Designing a minibinder against a UPF0158 family protein

Target, a UPF0158 family protein from Proteinivorax (possibly a single domain of it): MSVVASLDEIVEAMELQSDDDSPYLSLKTGEVVVLSAEDIRHAENEEGIATLPDWQKDSVEIAQEVIKDEEENYIPLPSEFVIHEYSIMEAFCYNQEVNIRNQLLNSIQGRGAFRRFKDDIIRFGIADKWYKYKEEALKDIAIQWCKSHNIKYN

Starting binder, 87 residues: MDFEELIKIALKIYKELNKEKKYKYLKKYKNNKVLQRLVKILYRIKNSGDDDGFLDLRFYLKTQLKKMSEKFKPEDIDEKIEEMKKE

Predicted starting complex, target first:
Amino acid sequence: MSVVASLDEIVEAMELQSDDDSPYLSLKTGEVVVLSAEDIRHAENEEGIATLPDWQKDSVEIAQEVIKDEEENYIPLPSEFVIHEYSIMEAFCYNQEVNIRNQLLNSIQGRGAFRRFKDDIIRFGIADKWYKYKEEALKDIAIQWCKSHNIKYN
Amino acid sequence: MDFEELIKIALKIYKELNKEKKYKYLKKYKNNKVLQRLVKILYRIKNSGDDDGFLDLRFYLKTQLKKMSEKFKPEDIDEKIEEMKKE
Repeated sequence: MSVVASLDEIVEAMELQSDDDSPYLSLKTGEVVVLSAEDIRHAENEEGIATLPDWQKDSVEIAQEVIKDEEENYIPLPSEFVIHEYSIMEAFCYNQEVNIRNQLLNSIQGRGAFRRFKDDIIRFGIADKWYKYKEEALKDIAIQWCKSHNIKYN
Repeated sequence: MDFEELIKIALKIYKELNKEKKYKYLKKYKNNKVLQRLVKILYRIKNSGDDDGFLDLRFYLKTQLKKMSEKFKPEDIDEKIEEMKKE
């Protein structure tokens, strides 16, 4: 019996991803599990779990299962490299009306691009359009990722 | 659950949220995807120190409002987010 993954959970994990977190899809449950670096460090020291607070034990136990997985039951989600968020931002800018397009494209050049872009979309009143656009772009990436791994999704 | 209840829960969670409370709330709401995602968004805001997360929260709340209620003013969401920023 194959599991059915939730696109919403995959997209959520891709959106909330940080450098300190490692998200995986469980092929056993169809659910996303997210491991922090702290959880991984504790999981590598198995003898220390009994001394952890109860609220931390569950996440470290999941991390242990992922780390020692030898049967490919856990697949890492698309990384920042595959997502290529700058390209999504740039494509959004090109889709805007000409009267603001060049200003947006200028704002995303060089260091601090995402901060200046955020300021611009608030000022132009198009922040909702950006988040909707980004959500759809991430959904397309998640779908292609599922197809490339033969993962059923809903 | 209606949208006003969702907002009240968001304000309560945000006020007390830390790493331990995140795990507590995620366990408490294990069968409620809406509240699970809410907790994750709020924790990112609290933990990061960057106001960018409030834009994510605003978009999420507007999405939930559309699903839960046919009549609610978007300005009410902005007021509640400004209230959270003062915490």

The site is mostly helical. On the target, Leu16 lies near the acidic Glu12 and Glu15, Trp55 near Glu38, and Ile122 and Tyr131 among the charged Arg115, Lys118, Asp119 and Asp128. The binder faces these three patches with helices 3, 2 and 4, respectively. Every structure and outcome here is computed, and none is measured. Each round mutates the running best and is compared with it.

Round 1. What does p.Leu55Tyr do in binder helix 4? Prediction: the complex is about as stable as before. Leucine packs against target Ile122 and Tyr131, whereas tyrosine rests on Lys118 and Ile122 and hydrogen-bonds to Asp119. Binder Asp52 loses its salt bridge to target Lys118, so gains and losses may cancel. The starting design remains the running best.

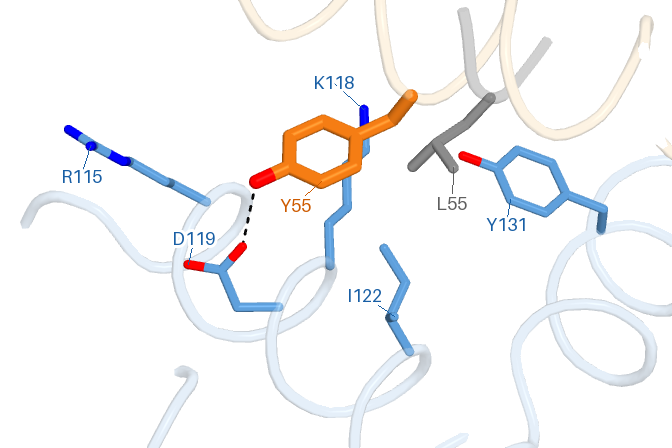
The p.Leu55Tyr mutation near target Lys118, Asp119, Ile122 and Tyr131, with the old side chain gray, the new one orange and target residues blue. Throughout, dashed lines are the polar contacts of just the one model drawn; some don't hold up in repeat predictions, and the text doesn't count them.

Round 2. How do p.Glu20Lys and p.Tyr23Trp in helix 2 fare together with p.Leu55Ile in helix 4? Prediction: they greatly destabilize the complex and are dropped. Binder Glu20 and Tyr23 originally lie against target Trp55, and Leu55 against Ile122 and Tyr131. The variant cannot be placed reliably on the target, and no single mutation can be blamed.

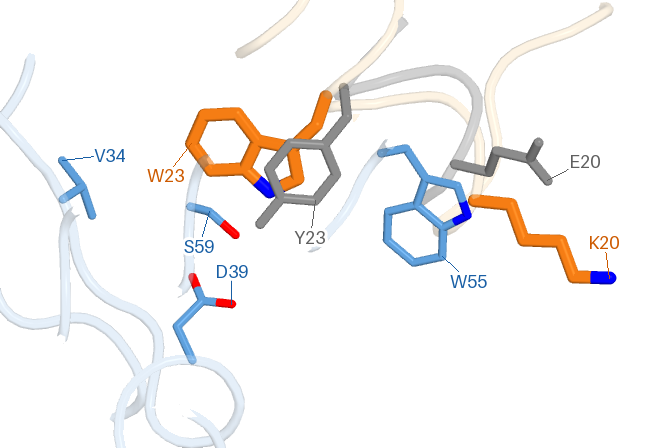
The p.Glu20Lys and p.Tyr23Trp mutations, overlaid on the earlier pose, near target Asp39, Trp55 and Ser59.

Round 3. What follows from p.Phe59His in helix 4? Prediction: binding is tighter, and this becomes the running best. Phenylalanine contacts target Tyr131 and Lys132, while histidine keeps only Tyr131, and binder Asp52 loses its bridge to Lys118. These contacts do not explain the gain, though a smaller, polar ring may suit the charged surroundings.

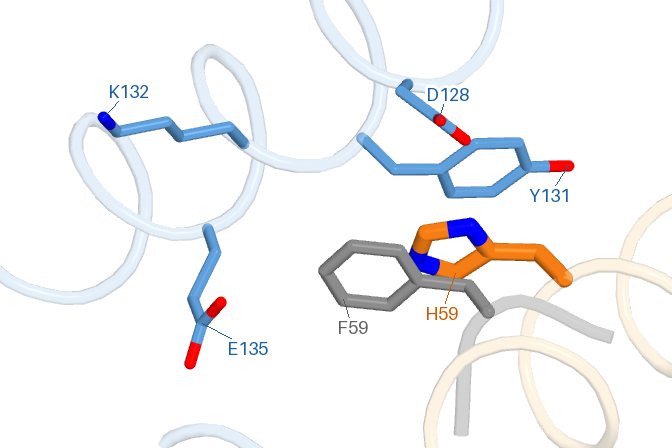
The p.Phe59His mutation near target Asp128, Tyr131 and Lys132.

Round 4. What does p.Leu55Tyr do with binder His59 in place? Prediction: it stabilizes the complex and is carried forward. Like leucine in this design, tyrosine packs on target Lys118 and Ile122, but it adds a hydrogen bond to Asp119 and another from its backbone to Tyr131. Binder Arg58 also settles against Ile122. The last two contacts are not gained in round 1, suggesting that tyrosine's value depends on its neighbors.

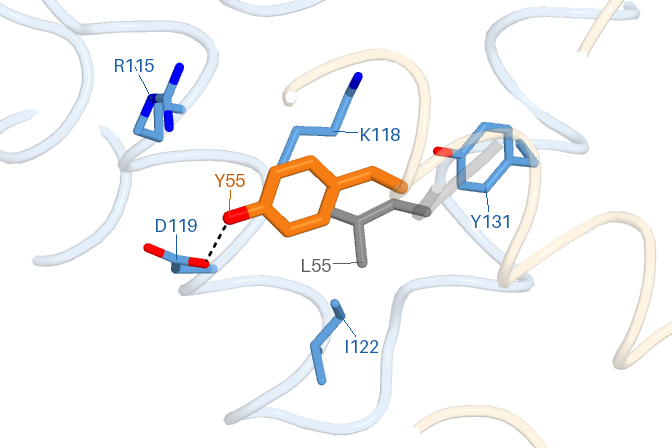
The p.Leu55Tyr mutation near target Lys118, Asp119, Ile122 and Tyr131.

Round 5. How does p.Tyr55Asp fare at the same position? Prediction: the variant binds more weakly, so tyrosine stays. Aspartate forms a salt bridge with target Arg115 but gives up tyrosine's packing and both hydrogen bonds, and binder Arg58 leaves Ile122. An exposed charge pair seems a poor trade for covering that nonpolar side chain.

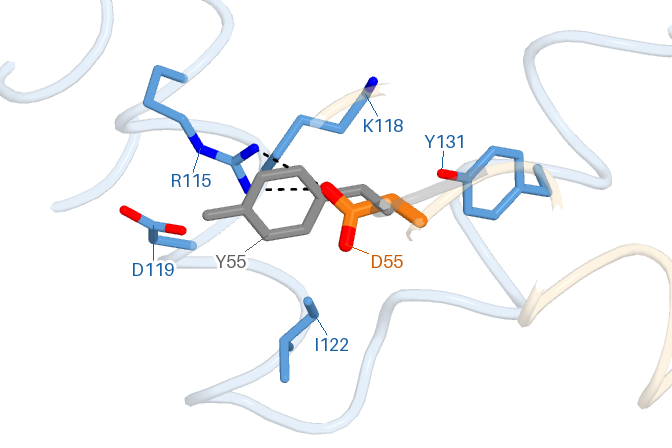
The p.Tyr55Asp mutation near target Arg115, Lys118, Asp119 and Ile122.

Round 6. What is the effect of p.Glu20Leu in helix 2? Prediction: it is strongly unfavorable and is discarded. Both side chains pack on target Trp55. However, binder Lys19 loses its links to target Ser36, Glu38 and Asp39 and pairs with target Asp20 instead. Glutamate may help hold this helix in position in a way that leucine cannot.

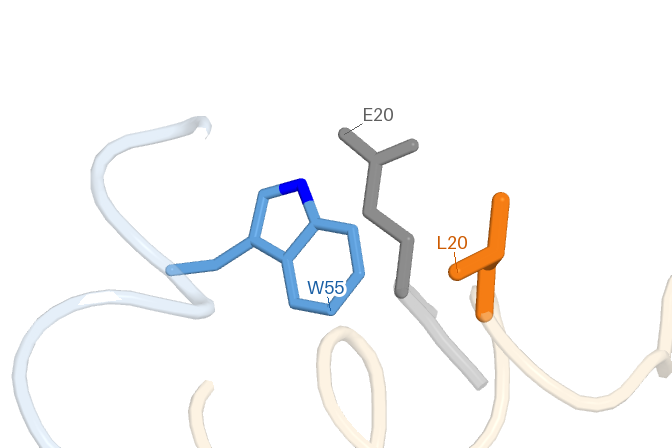
The p.Glu20Leu mutation beside target Trp55.

Round 7. What happens with p.Tyr23Met, one turn along helix 2? Prediction: the score is essentially level, and the running best stands. Methionine preserves the packing on target Trp55 but lacks tyrosine's hydrogen bond to target Asp58. Binder Asp52 also loses a salt bridge to Arg115. Neither polar contact appears essential.

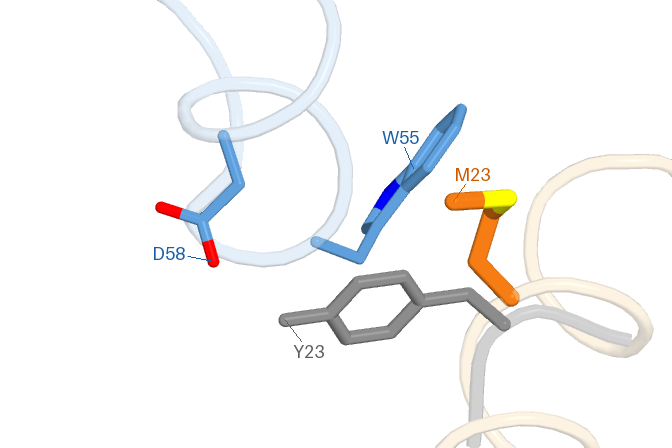
The p.Tyr23Met mutation near target Trp55 and Asp58.

Round 8. How does the complex respond to p.Asp56Trp in helix 4? Prediction: it is destabilized, and aspartate is retained. Aspartate pairs with target Lys118 and hydrogen-bonds to Tyr131, whereas tryptophan lies against Glu15 and Leu16. The backbone of binder Tyr55 also loses its bond to Tyr131. The new packing apparently cannot replace this polar network.

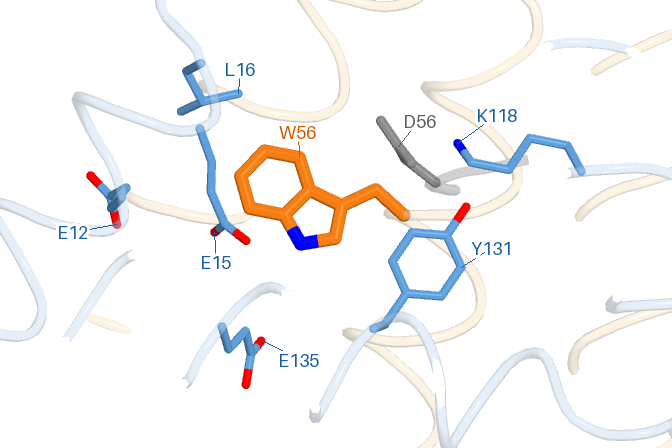
The p.Asp56Trp mutation near target Glu15, Leu16, Lys118 and Tyr131.

Round 9. What comes of p.Asp50Asn in a loop, combined with p.Tyr55Met and p.Arg58Thr in helix 4? Prediction: the variant is inferior by the score and is set aside. Methionine packs on target Lys118, Ile121, Ile122 and Tyr131 but makes neither of tyrosine's hydrogen bonds. Binder position 50 loses its salt bridge to Arg115, and position 58 its contact with Ile122. Any of these losses could contribute.

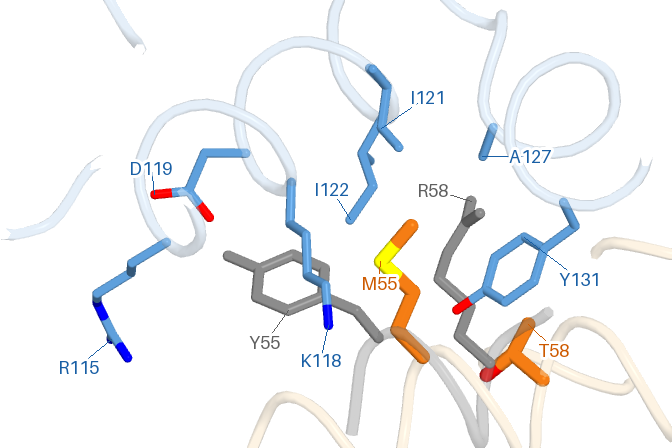
The p.Tyr55Met and p.Arg58Thr mutations near target Lys118, Asp119, Ile121, Ile122 and Tyr131.

Round 10. What does p.His59Ile do in helix 4? Prediction: binding is much weaker, so histidine stays. Its ring lies against target Asp128 and Tyr131, while the isoleucine variant finds no dependable binding arrangement. Both phenylalanine and histidine pack here, so a flat ring may fit where a branched side chain does not.

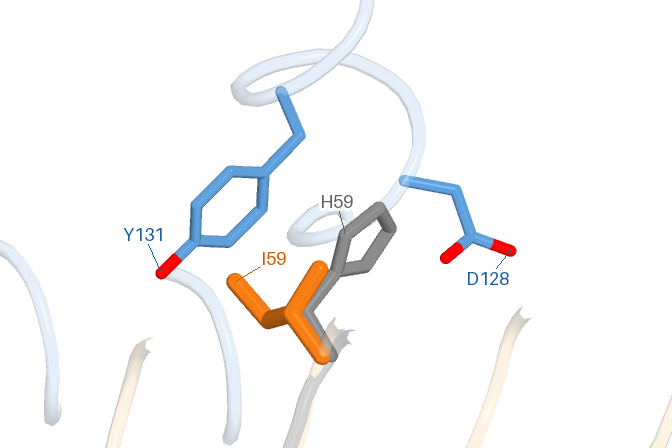
The p.His59Ile mutation, overlaid on the earlier pose, near target Asp128 and Tyr131.

Round 11. How does p.Tyr55Trp compare in helix 4? Prediction: it is unfavorable and is not kept. Tryptophan still packs on target Lys118 and Ile122, but the hydrogen bonds to Asp119 and Tyr131 disappear, as does binder Arg58's contact with Ile122. An aromatic ring alone seems insufficient.

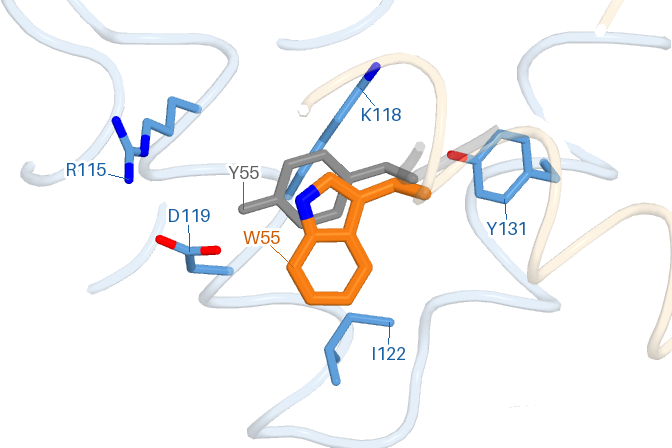
The p.Tyr55Trp mutation near target Lys118, Asp119, Ile122 and Tyr131.

Round 12. What is the result of p.Lys40Leu in helix 3? Prediction: stability hardly changes, and the running best keeps lysine. Leucine trades the salt bridge with target Glu12 for packing against Glu12 and Leu16. This partly charged, partly nonpolar patch appears to accept either chemistry.

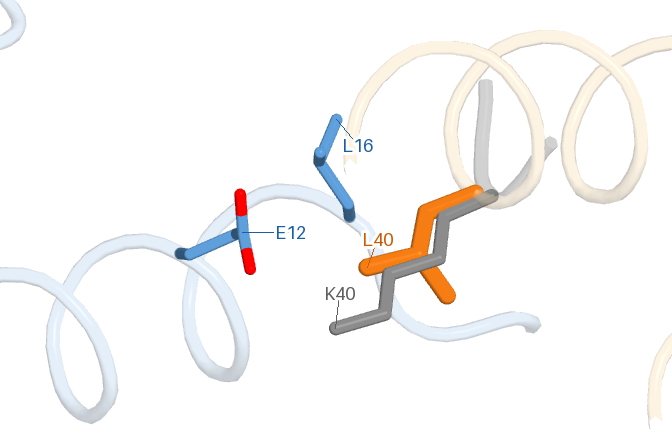
The p.Lys40Leu mutation near target Glu12 and Leu16.

Round 13. What happens with p.Asp52Trp in helix 4? Prediction: the mutation destabilizes the complex and is dropped. Aspartate pairs with target Arg115, while tryptophan only grazes Lys118. Binder Asp51 takes over the bridge to Arg115, but Arg58 loses contact with target Ile122. The bulky ring may disturb its neighbors while burying little surface itself.

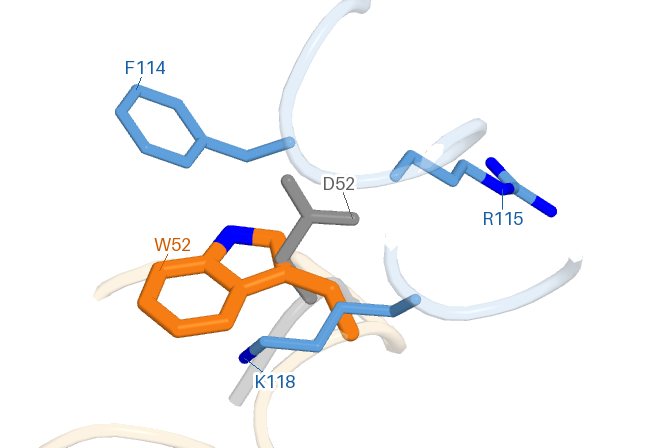
The p.Asp52Trp mutation near target Phe114, Arg115 and Lys118.

Round 14. How does p.Tyr55His fare in helix 4? Prediction: it is inferior by the score, and tyrosine remains. Histidine keeps the packing on target Lys118 and Ile122 and even the hydrogen bond to Asp119. Missing are the backbone bond to Tyr131 and the binder's Arg58 contact with Ile122 and Asp52 bridge to Arg115. Reaching Asp119 is therefore unlikely to be tyrosine's whole advantage.

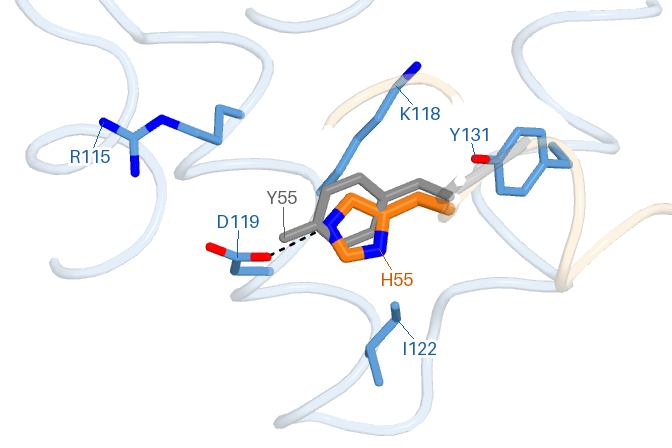
The p.Tyr55His mutation near target Lys118, Asp119, Ile122 and Tyr131.

Round 15. What does p.Arg37Lys do in helix 3? Prediction: binding is about the same, and arginine is retained. Arginine forms salt bridges with target Glu12 and Glu15, while lysine bridges to Glu15 and simply packs on Glu12. Either positive side chain seems adequate for this acidic patch.

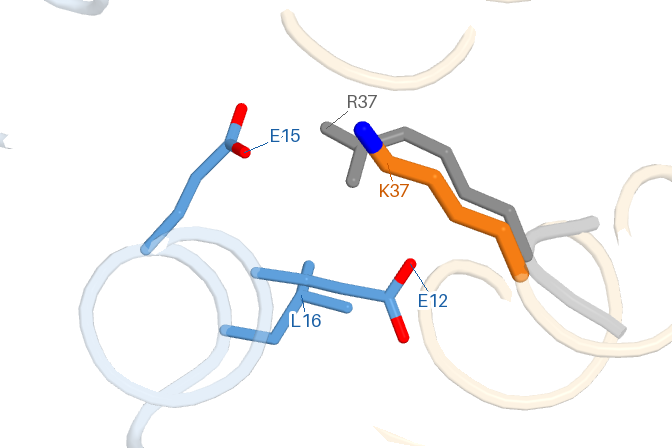
The p.Arg37Lys mutation near target Glu12, Glu15 and Leu16.

Round 16. What follows from p.Arg44Lys and p.Asn47Thr in helix 3, together with p.Asp52Asn in helix 4? Prediction: the set is favorable and becomes the running best. Lysine keeps arginine's packing on target Leu16 and adds a hydrogen bond to the Glu15 backbone. Threonine brushes Ser18, where asparagine has no lasting contact. Binder Asn52 gives up the salt bridge to Arg115 and only skims Arg115 and Lys118. The backbone bond may help, but no mutation can be credited individually.

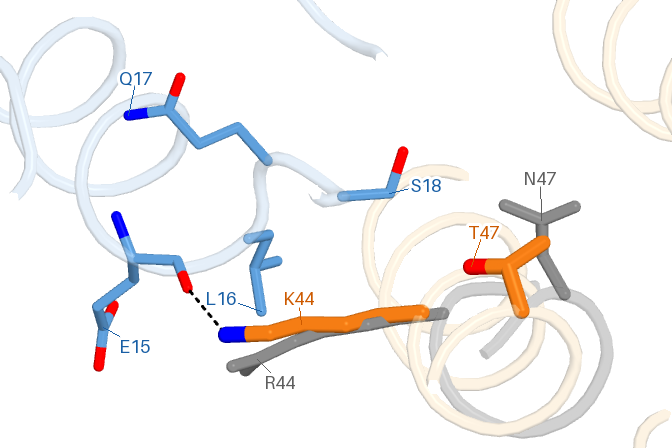
The p.Arg44Lys and p.Asn47Thr mutations near target Glu15, Leu16 and Ser18.

Round 17. What is the effect of p.Pro74Phe in helix 5? Prediction: it is neutral, and proline stays. Neither side chain makes sustained contact with the target, which probably explains why such a different residue matters so little.

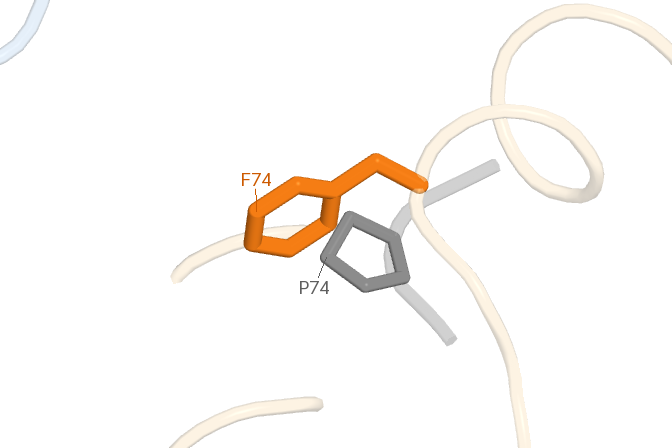
The p.Pro74Phe mutation, with no target residue close enough to draw.

The overall best is the design from round 16, carrying p.Arg44Lys, p.Asn47Thr, p.Asp52Asn, p.Leu55Tyr and p.Phe59His. It is predicted to bind much more tightly than the starting design, and its interface is modelled with confidence.

Final binder: MDFEELIKIALKIYKELNKEKKYKYLKKYKNNKVLQRLVKILYKIKTSGDDNGFYDLRHYLKTQLKKMSEKFKPEDIDEKIEEMKKE

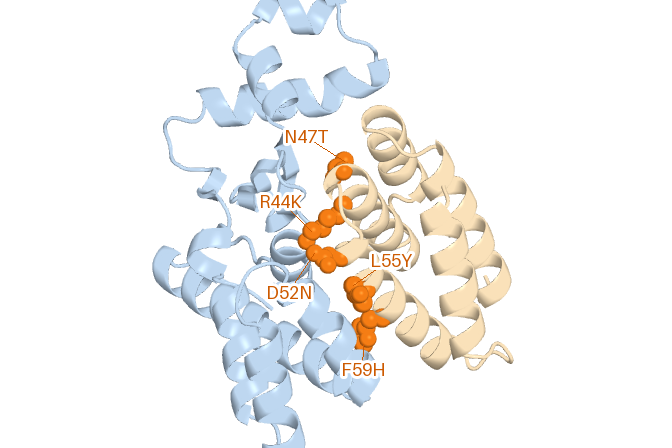
The final complex, with the target pale blue, the binder pale orange and side chains that differ from the start as orange spheres.

What does this target want from a binder? In helix 4, the predictions favor tyrosine at 55 to cover target Lys118 and Ile122 and hydrogen-bond to Asp119, together with a small, polar ring at 59 against Asp128 and Tyr131. Binder Asp56 supplies an acid for Lys118, Arg58 adds packing on Ile122, and Lys66 pairs with Asp128.

In helix 2, they favor keeping Glu20 against target Trp55, with Lys19 reaching Ser36, Glu38 and Asp39. Either tyrosine or methionine at 23 can pack on that tryptophan. In helix 3, a positive residue at 37 suits target Glu12 and Glu15, and position 40 accepts lysine or leucine. Binder Lys44, Thr47 and Asn52 are supported only as a set.

The predictions argue against leucine at binder position 20, isoleucine at 59, tryptophan at 52 or 56, and aspartate, histidine or tryptophan at 55. At this charged site, they favor side chains that pack while preserving the surrounding polar contacts.